The site on this SH3 domain-containing protein from Streptomyces posed a problem of mixed chemistry. Much of it was loop, with aspartates close to an arginine, beside strands that offered glycine backbone, small hydrophobic side chains and more charges. The binder, a nanobody, had to cover nonpolar surface while accommodating charges of both signs.

Target sequence: MVTFGIVSAMGAAATTAGAAAADRAGVWAVEGHSFTIRAAASTSSAKLTTIGDSRAKVACTHTPCVRNDNGGSYTCWHGGPSDNDWLKVVWGNRSGWVAAACVEGGRI

Starting nanobody: QVQLAESGGGLVQAGGSLRLSCAASGRISDFYRMGWFRQAPGKERDFVAGIKIKNGNTYYADSVKGRFTITRDNYKNTLYLQMDSLKPEDTAVYYCKGQYLDSSGRYYLNVWGQGTLVTVSS

Modelled complex:
């Protein structure tokens, strides 16, 4: 059963304590593609994980997601979009960054 | 929620030109970026061209550089794709995409249009 589980349950839960958890911003894979969560807003930083299932949702650290509009340049996939803006997401008990043009986003 | 609607697709002979339009139900100046993607039968949806709305910077897939041009008209709230020197390989359903912060200021949203078919005959 896939009913919109938050990826944090699989990578060690990092739920926002004390907040109303119903309205969080998050991201997920573009259908047919994957995205990588990285240690910093740069393709030269360490990969934390790669997610290819568009049903797997990753929460942003904040609502709205924190943006770095001037991070490292990226290309999402061969023949895919390029840009340099990044979003800060939760990964386990820490944070990570995803290339903003490479993900879908919304309420999770 | 902003909606996007593509138009301008059709049948065209190789070497020909076509201009696609993507009308937004709201102001395109509120988008972080907009772009065009395409999907041929049995293939994944591929990036074609994008524009970062604030600064006007454009990006193109290698397969369309020099042949396609993305532009926008803030007054008409419309994104365009001018397609020149069309090839049979450009045959696909073309989709408009936009990315923006929703009106509540809480959610980073992507919105897709319904697609418009372009067929390039040899």
């Amino acid at each position: 059963m896939v009913t919109f589980g938050i990826v944090s349950a699989m990578g060690a839960a990092a739920t926002t304590a004390g907040a109303a958890a119903a309205d969080r911003a998050g991201v997920w894979a573009v259908e047919g593609h994957s995205f990588t969560i990285r240690a910093a807003a740069s393709t030269s930083s360490a990969k934390l994980t790669t997610i290819g299932d568009s049903r797997a949702k990753v929460a942003c650290t904040h609502t709205p997601c924190v943006r770095n509009d001037n991070g490292g340049s990226y290309t999402c996939w061969h023949g895919g979009p390029s840009d340099n803006d990044w979003l800060k997401v939760v990964w386990g008990n820490r944070s990570g960054w995803v290339a903003a043009a490479c993900v879908e986003g919304g309420r999770i | 929620q902003v909606q996007l609607a593509e138009s301008g697709g059709g049948l065209v002979q190789a070497g020909g030109s076509l201009r696609l339009s993507c009308a937004a139900s709201g102001r395109i100046s509120d988008f972080y970026r907009m772009g065009w993607f395409r999907q041929a039968p049995g293939k994944e949806r591929d990036f074609v061209a994008g524009i970062k709305i604030k600064n006007g910077n454009t990006y193109y897939a290698d397969s369309v550089k020099g042949r396609f041009t993305i532009t926008r008209d803030n007054y008409k709230n419309t994104l365009y794709l001018q397609m020149d020197s069309l090839k049979p390989e450009d045959t696909a359903v073309y989709y408009c995409k936009g990315q923006y912060l929703d009106s509540s200021g809480r959610y980073y949203l992507n919105v897709w249009g319904q697609g418009t078919l372009v067929t390039v005959s040899s």

All structures were predicted, and each effect came from comparing modelled interfaces, with nothing measured. Numbering runs sequentially along each chain, not by an antibody scheme. Every mutant was built on and compared with the working design, meaning the best so far.

The first mutant was Y107->T, in CDR3, where the tyrosine lay against target R24, A25, G106 and R107. Computed binding went down. Threonine reached only target G106 and R107, and the binder's N110 lost a backbone hydrogen bond. The short side chain probably could not span the surface the ring had covered.

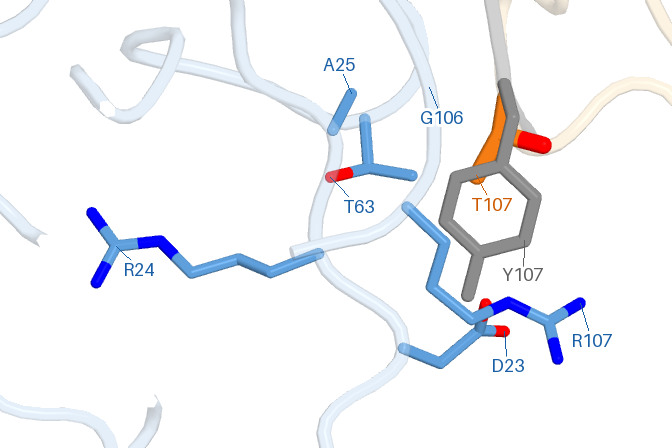
Y107->T near target R24, A25, G106 and R107, with the old side chain gray, the new one orange and target residues blue. Throughout, dashed lines are the polar contacts of just the one model drawn; the text follows the consensus of the predictions, so the two can differ.

R33->K/Y107->E changed that tyrosine along with a CDR1 arginine, which formed salt bridges to target D83 and D85, touched A101 and sat near the like-charged R67. Computed binding fell sharply, and the model could not place the binder reliably. Glutamate might have suited the target's arginines, but losing the ring may have mattered more; the two mutations could not be separated.

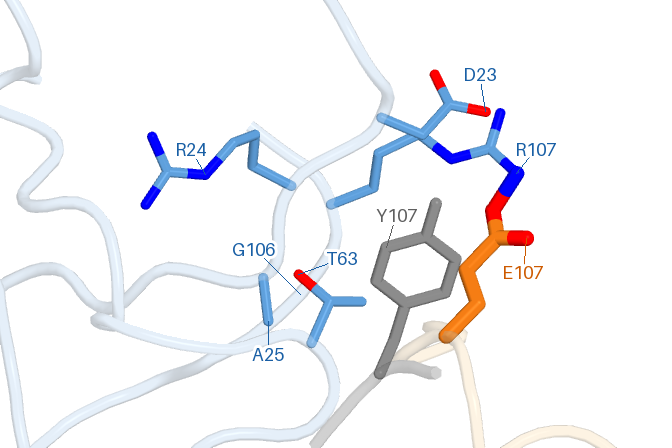
Y107->E with target D23, R24, A25 and R107.

R106->D reversed a CDR3 charge. The arginine had hydrogen-bonded to the backbone of target D23 and rested on T63. Computed binding held about level, and the mutation was not kept. Aspartate still touched T63, while binder K97 gained a salt bridge to target E104. The arginine's hydrogen bond seemed dispensable, or was offset elsewhere.

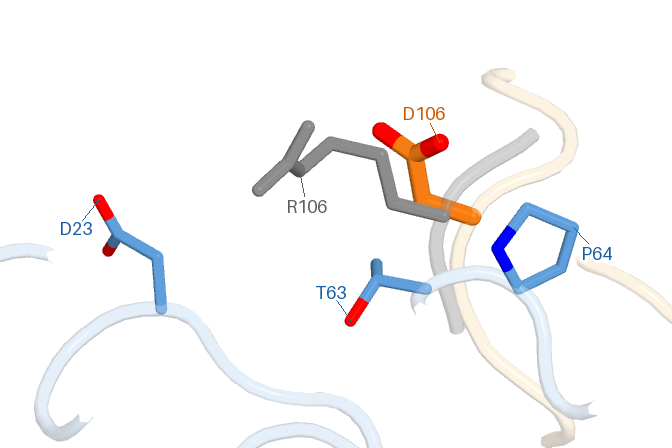
R106->D beside target D23, T63 and P64.

In K97->L/Y107->R, a CDR3 lysine that only grazed target V30, A101, V103 and E104 was replaced together with the tyrosine on the R24 patch. Computed binding dropped steeply. With no dependable pose to inspect, neither mutation could be blamed from this mutant alone.

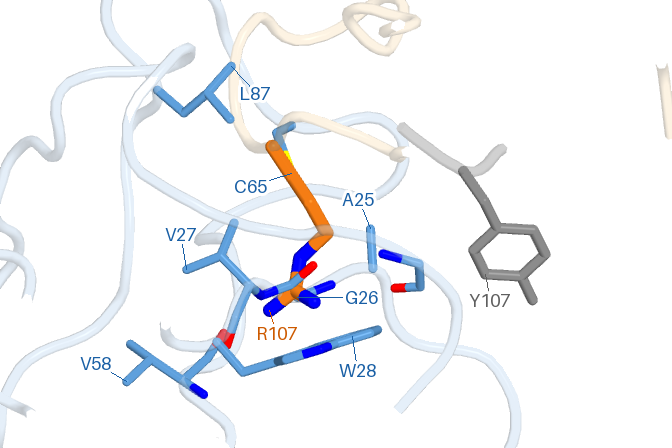
Y107->R, laid onto the earlier design's pose, with target A25, V27, W28 and G106.

Y107->R was then tried alone, at the same contact with target R24, A25, G106 and R107. It sent computed binding far down and left the pose uncertain, so it could account for the previous result by itself. Arginine probably packed less well than the ring, and added positive charge between target arginines.

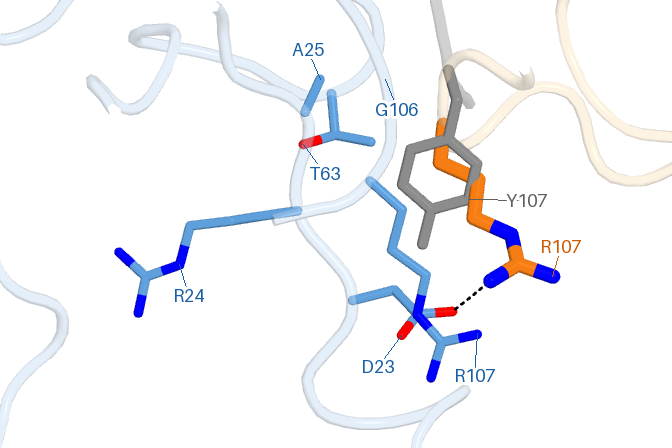
Y107->R near target R24, A25, G106 and R107.

R33->Y/L109->Q replaced the arginine bridging target D83 and D85, and a CDR3 leucine that brushed target G105 and G106. Computed binding went up, and this became the working design. Y33 packed on target D83, while Q109 stayed peripheral. In CDR2, K52 gained a salt bridge to target D85 and a hydrogen bond to the D69 backbone, and Y59 settled against D83. Repulsion from target R67 may have eased while K52 took over the charge pairing, though neither mutation was isolated.

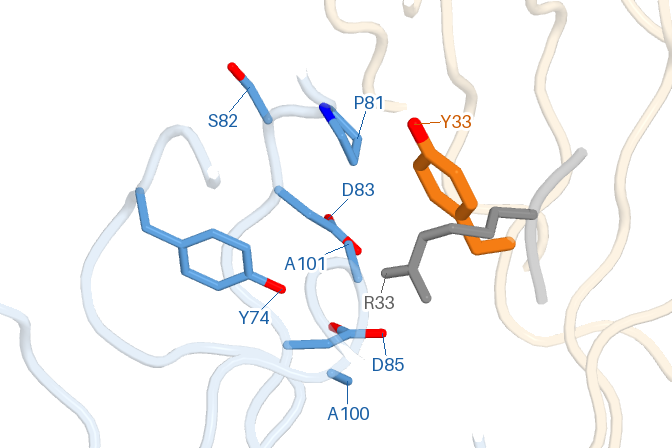
R33->Y with target S82, D83, D85 and A101.

Next came Y59->E/G105->S. The CDR2 tyrosine lay on target S82 and D83 and hydrogen-bonded to N84; the CDR3 glycine skimmed target P64. A large fall in computed binding followed, with no trustworthy pose. A carboxylate beside target D83 could have been repelled, or serine could have disfavored a loop shape that glycine allowed.

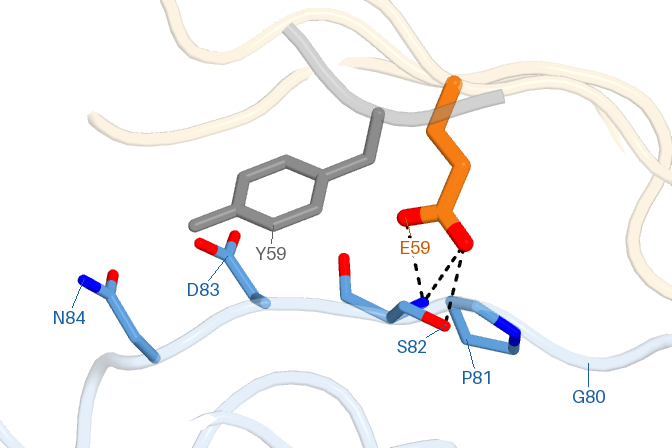
Y59->E beside target S82, D83 and N84.

N57->T altered a CDR2 residue with no consistent contact to the target. Computed binding rose, and the mutation joined the working design. Threonine made no lasting contact either, so the interface did not explain the gain. A β-branched residue may have steadied the local backbone.

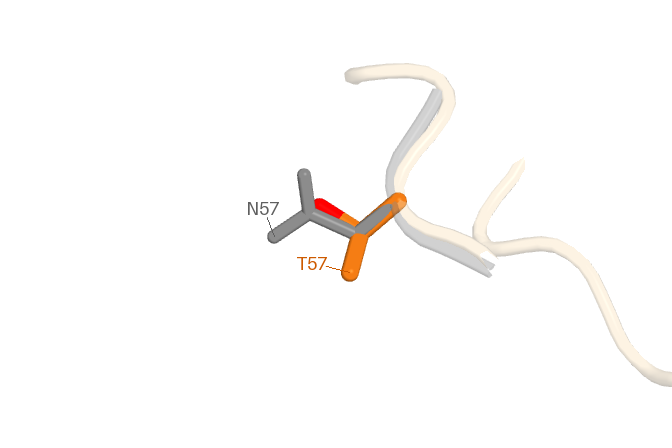
N57->T, with no target residue near enough to draw.

Q99->L/Y108->S changed two CDR3 residues. The glutamine hydrogen-bonded to target R67 and the A100 backbone; the tyrosine packed on target C65 and L87 and paired its backbone with G106. Computed binding went down a long way, and no convincing pose emerged. Leucine lacks hydrogen-bonding groups and serine offers little nonpolar surface, so either could have contributed.

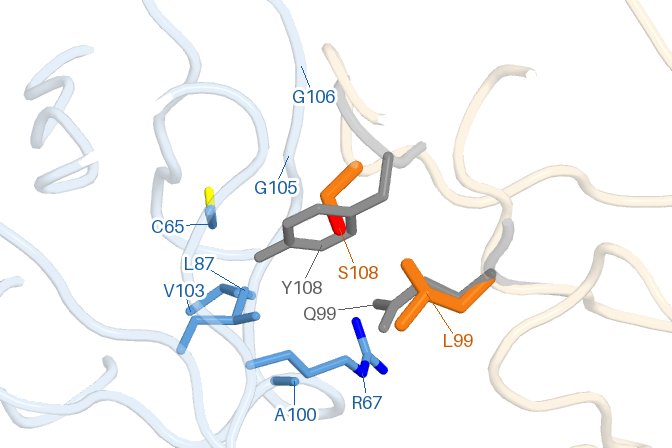
Q99->L/Y108->S, laid onto the earlier design's pose, with target C65, R67, L87 and A100.

N110->D put an acid in place of a CDR3 amide that hydrogen-bonded to target E104 and the V103 backbone. Computed binding declined. Aspartate made only glancing contact, and binder Q99 lost its bond to target A100. The likely cause was a negative charge, with no hydrogen to donate, facing target E104.

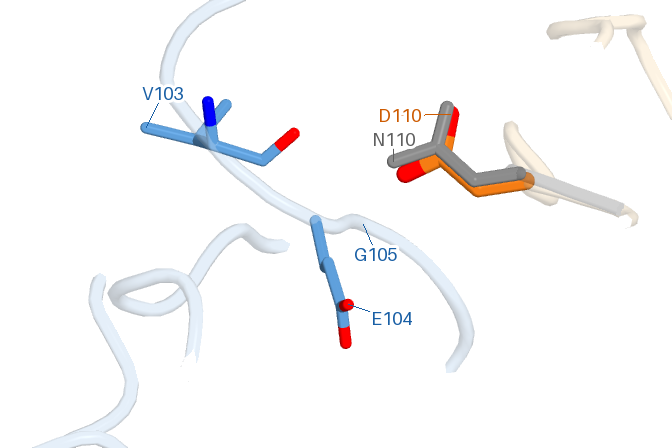
N110->D near target V103, E104 and G105.

Y108->L/N110->G replaced the same asparagine and the tyrosine on target C65 and L87. Computed binding was essentially unchanged, so the working design stayed. L108 packed on target G105, G110 made no regular contact, and binder Y33 picked up packing on target D83. Unless the mutations compensated for each other, the asparagine's bonds were expendable, which pointed to charge as the trouble with aspartate.

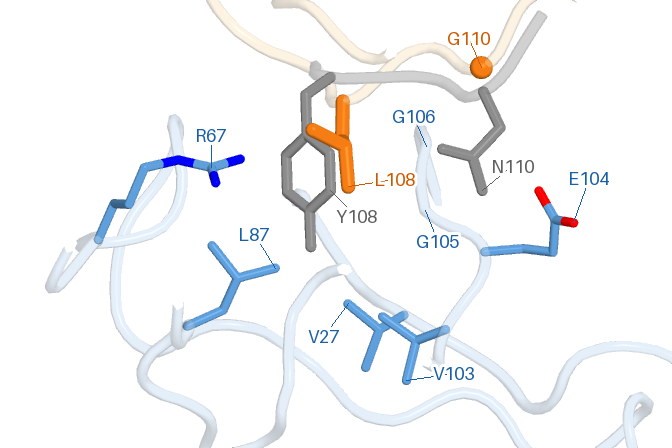
Y108->L/N110->G with target L87, V103, E104 and G105.

Y59->L/G105->S revisited the tyrosine on target S82 and D83 and the glycine near target P64. Here computed binding fell heavily. The binder shifted, with L59 on target P81 and S82 and S105 making no steady contact. Framework F37 left target P81, and F47 and K52 lost their bonds to the backbone of target G79 and D69, respectively. Because both mutants at position 59 carried G105->S, the loss of the ring and of the glycine remained confounded.

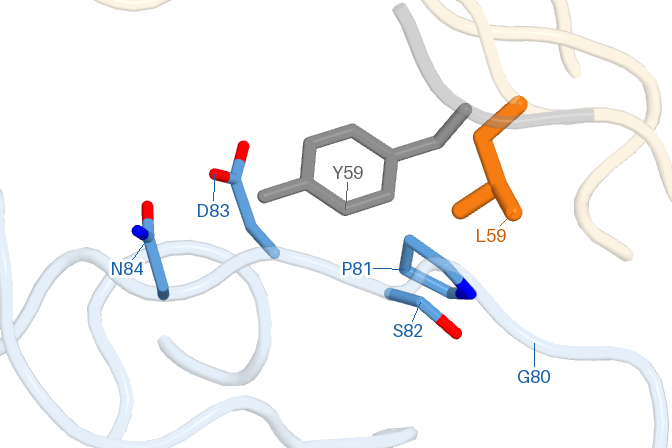
Y59->L with target P81, S82, D83 and N84.

R106->E/Y107->W exchanged the arginine at target D23 and T63 and the tyrosine on the R24 patch. The result was far lower computed binding and an unresolved pose. Since aspartate had been tolerated at binder position 106, tryptophan was the likelier cause, perhaps through its bulk, but it was not tested alone.

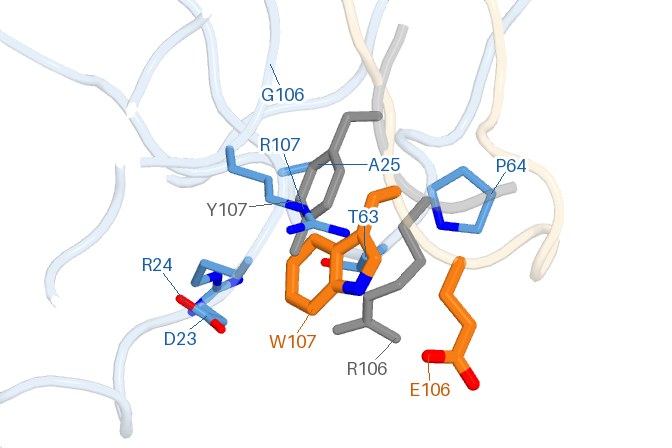
R106->E/Y107->W with target D23, R24, T63 and R107.

Y108->W enlarged the ring that rested on target C65 and L87, where the backbone paired with target G106. Computed binding climbed, and the working design took on the mutation. Tryptophan kept those contacts and also reached target V27, V103, E104 and G105. Binder Y33 and Y107 gained hydrogen bonds to the backbone of target S82 and D23, respectively. The indole apparently filled this largely nonpolar patch more completely.

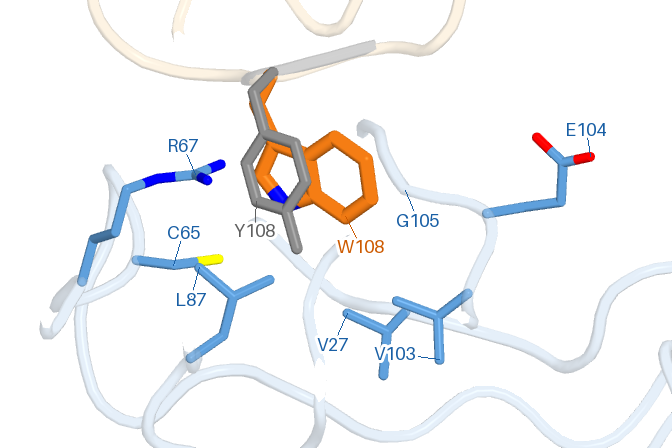
Y108->W among target V27, C65, L87 and V103.

Y32->R/S104->G changed a CDR1 tyrosine lying against target R67 and a CDR3 serine with no stable contact. Computed binding sank a long way. R32 formed salt bridges to target D83 and D85, but the pose moved, and binder F37 and F47 lost their holds on target P81 and G79. The arginine may have drawn the binder out of register, although added loop flexibility could also have played a part.

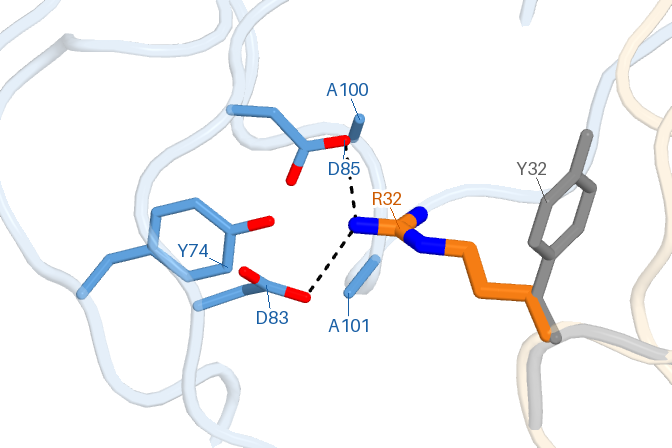
Y32->R, with the old binder laid onto the new pose, near target D83, D85 and A101.

Y33->R/Y107->N restored the original arginine in place of the tyrosine on target S82 and D83, and replaced the ring that now spanned target D23 to A25, T63, G106 and R107. Computed binding went down sharply. R33 regained its salt bridges and its closeness to target R67, binder K52 lost its links to target D69 and D85, and N107 only grazed target R107. Both mutations plausibly contributed, in line with earlier results.

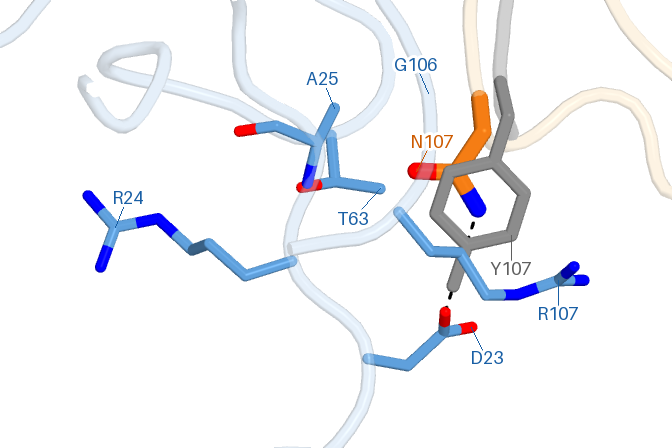
Y107->N near target D23, R24, A25 and R107.

K52->R swapped the lysine that bridged target D83 and D85 and hydrogen-bonded to N84 and the D69 backbone. Despite the conserved charge, computed binding went down. Arginine kept the other bonds but merely packed against D85, and binder Y33 lost its contacts with target S82 and D83. The broader guanidinium probably fitted this polar cluster less well.

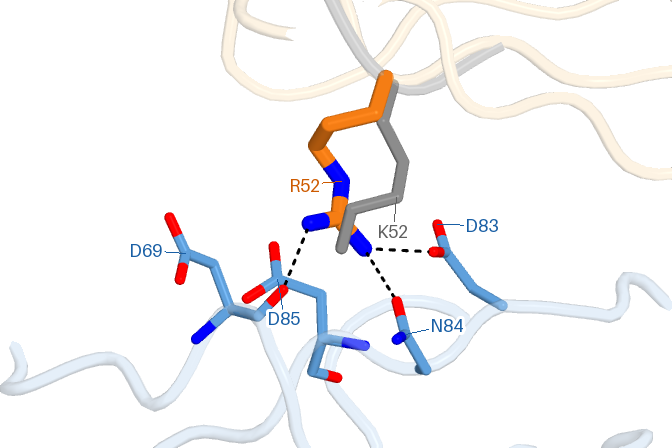
K52->R among target D69, D83, N84 and D85.

The best design overall carried R33->Y/N57->T/Y108->W/L109->Q. Its computed binding was far above that of the start, and its interface was predicted with confidence.

Final nanobody: QVQLAESGGGLVQAGGSLRLSCAASGRISDFYYMGWFRQAPGKERDFVAGIKIKNGTTYYADSVKGRFTITRDNYKNTLYLQMDSLKPEDTAVYYCKGQYLDSSGRYWQNVWGQGTLVTVSS

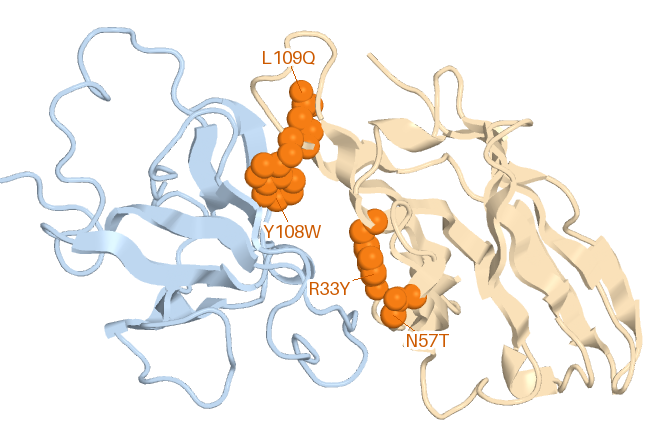
The final complex, with the target pale blue, the binder pale orange and side chains that differ from the start as orange spheres.

The predictions favored an aromatic pair in CDR3: tyrosine at 107 across the target's R24 patch, and tryptophan at 108 on the nonpolar surface around target V27, C65 and L87. Every mutant that replaced Y107 lost computed binding. At target D83 and D85 they favored lysine at binder position 52, with tyrosine at 33 chosen as part of a double mutation. Threonine at 57 helped for reasons that stayed unclear.

Binder Y32, Y59, Q99 and G105 looked worth keeping, though each was changed only alongside another residue. Framework F37 and F47, on the target's G79 to P81 loop, were never mutated, but their contacts slipped in several mutants with much lower computed binding. Binder position 106 tolerated a charge reversal, and 110 tolerated glycine alongside L108. The predictions argued against an acid at 110 facing target E104, against arginine at 52 or 107, and, more tentatively, against arginine at 32 or 33, even where it made salt bridges.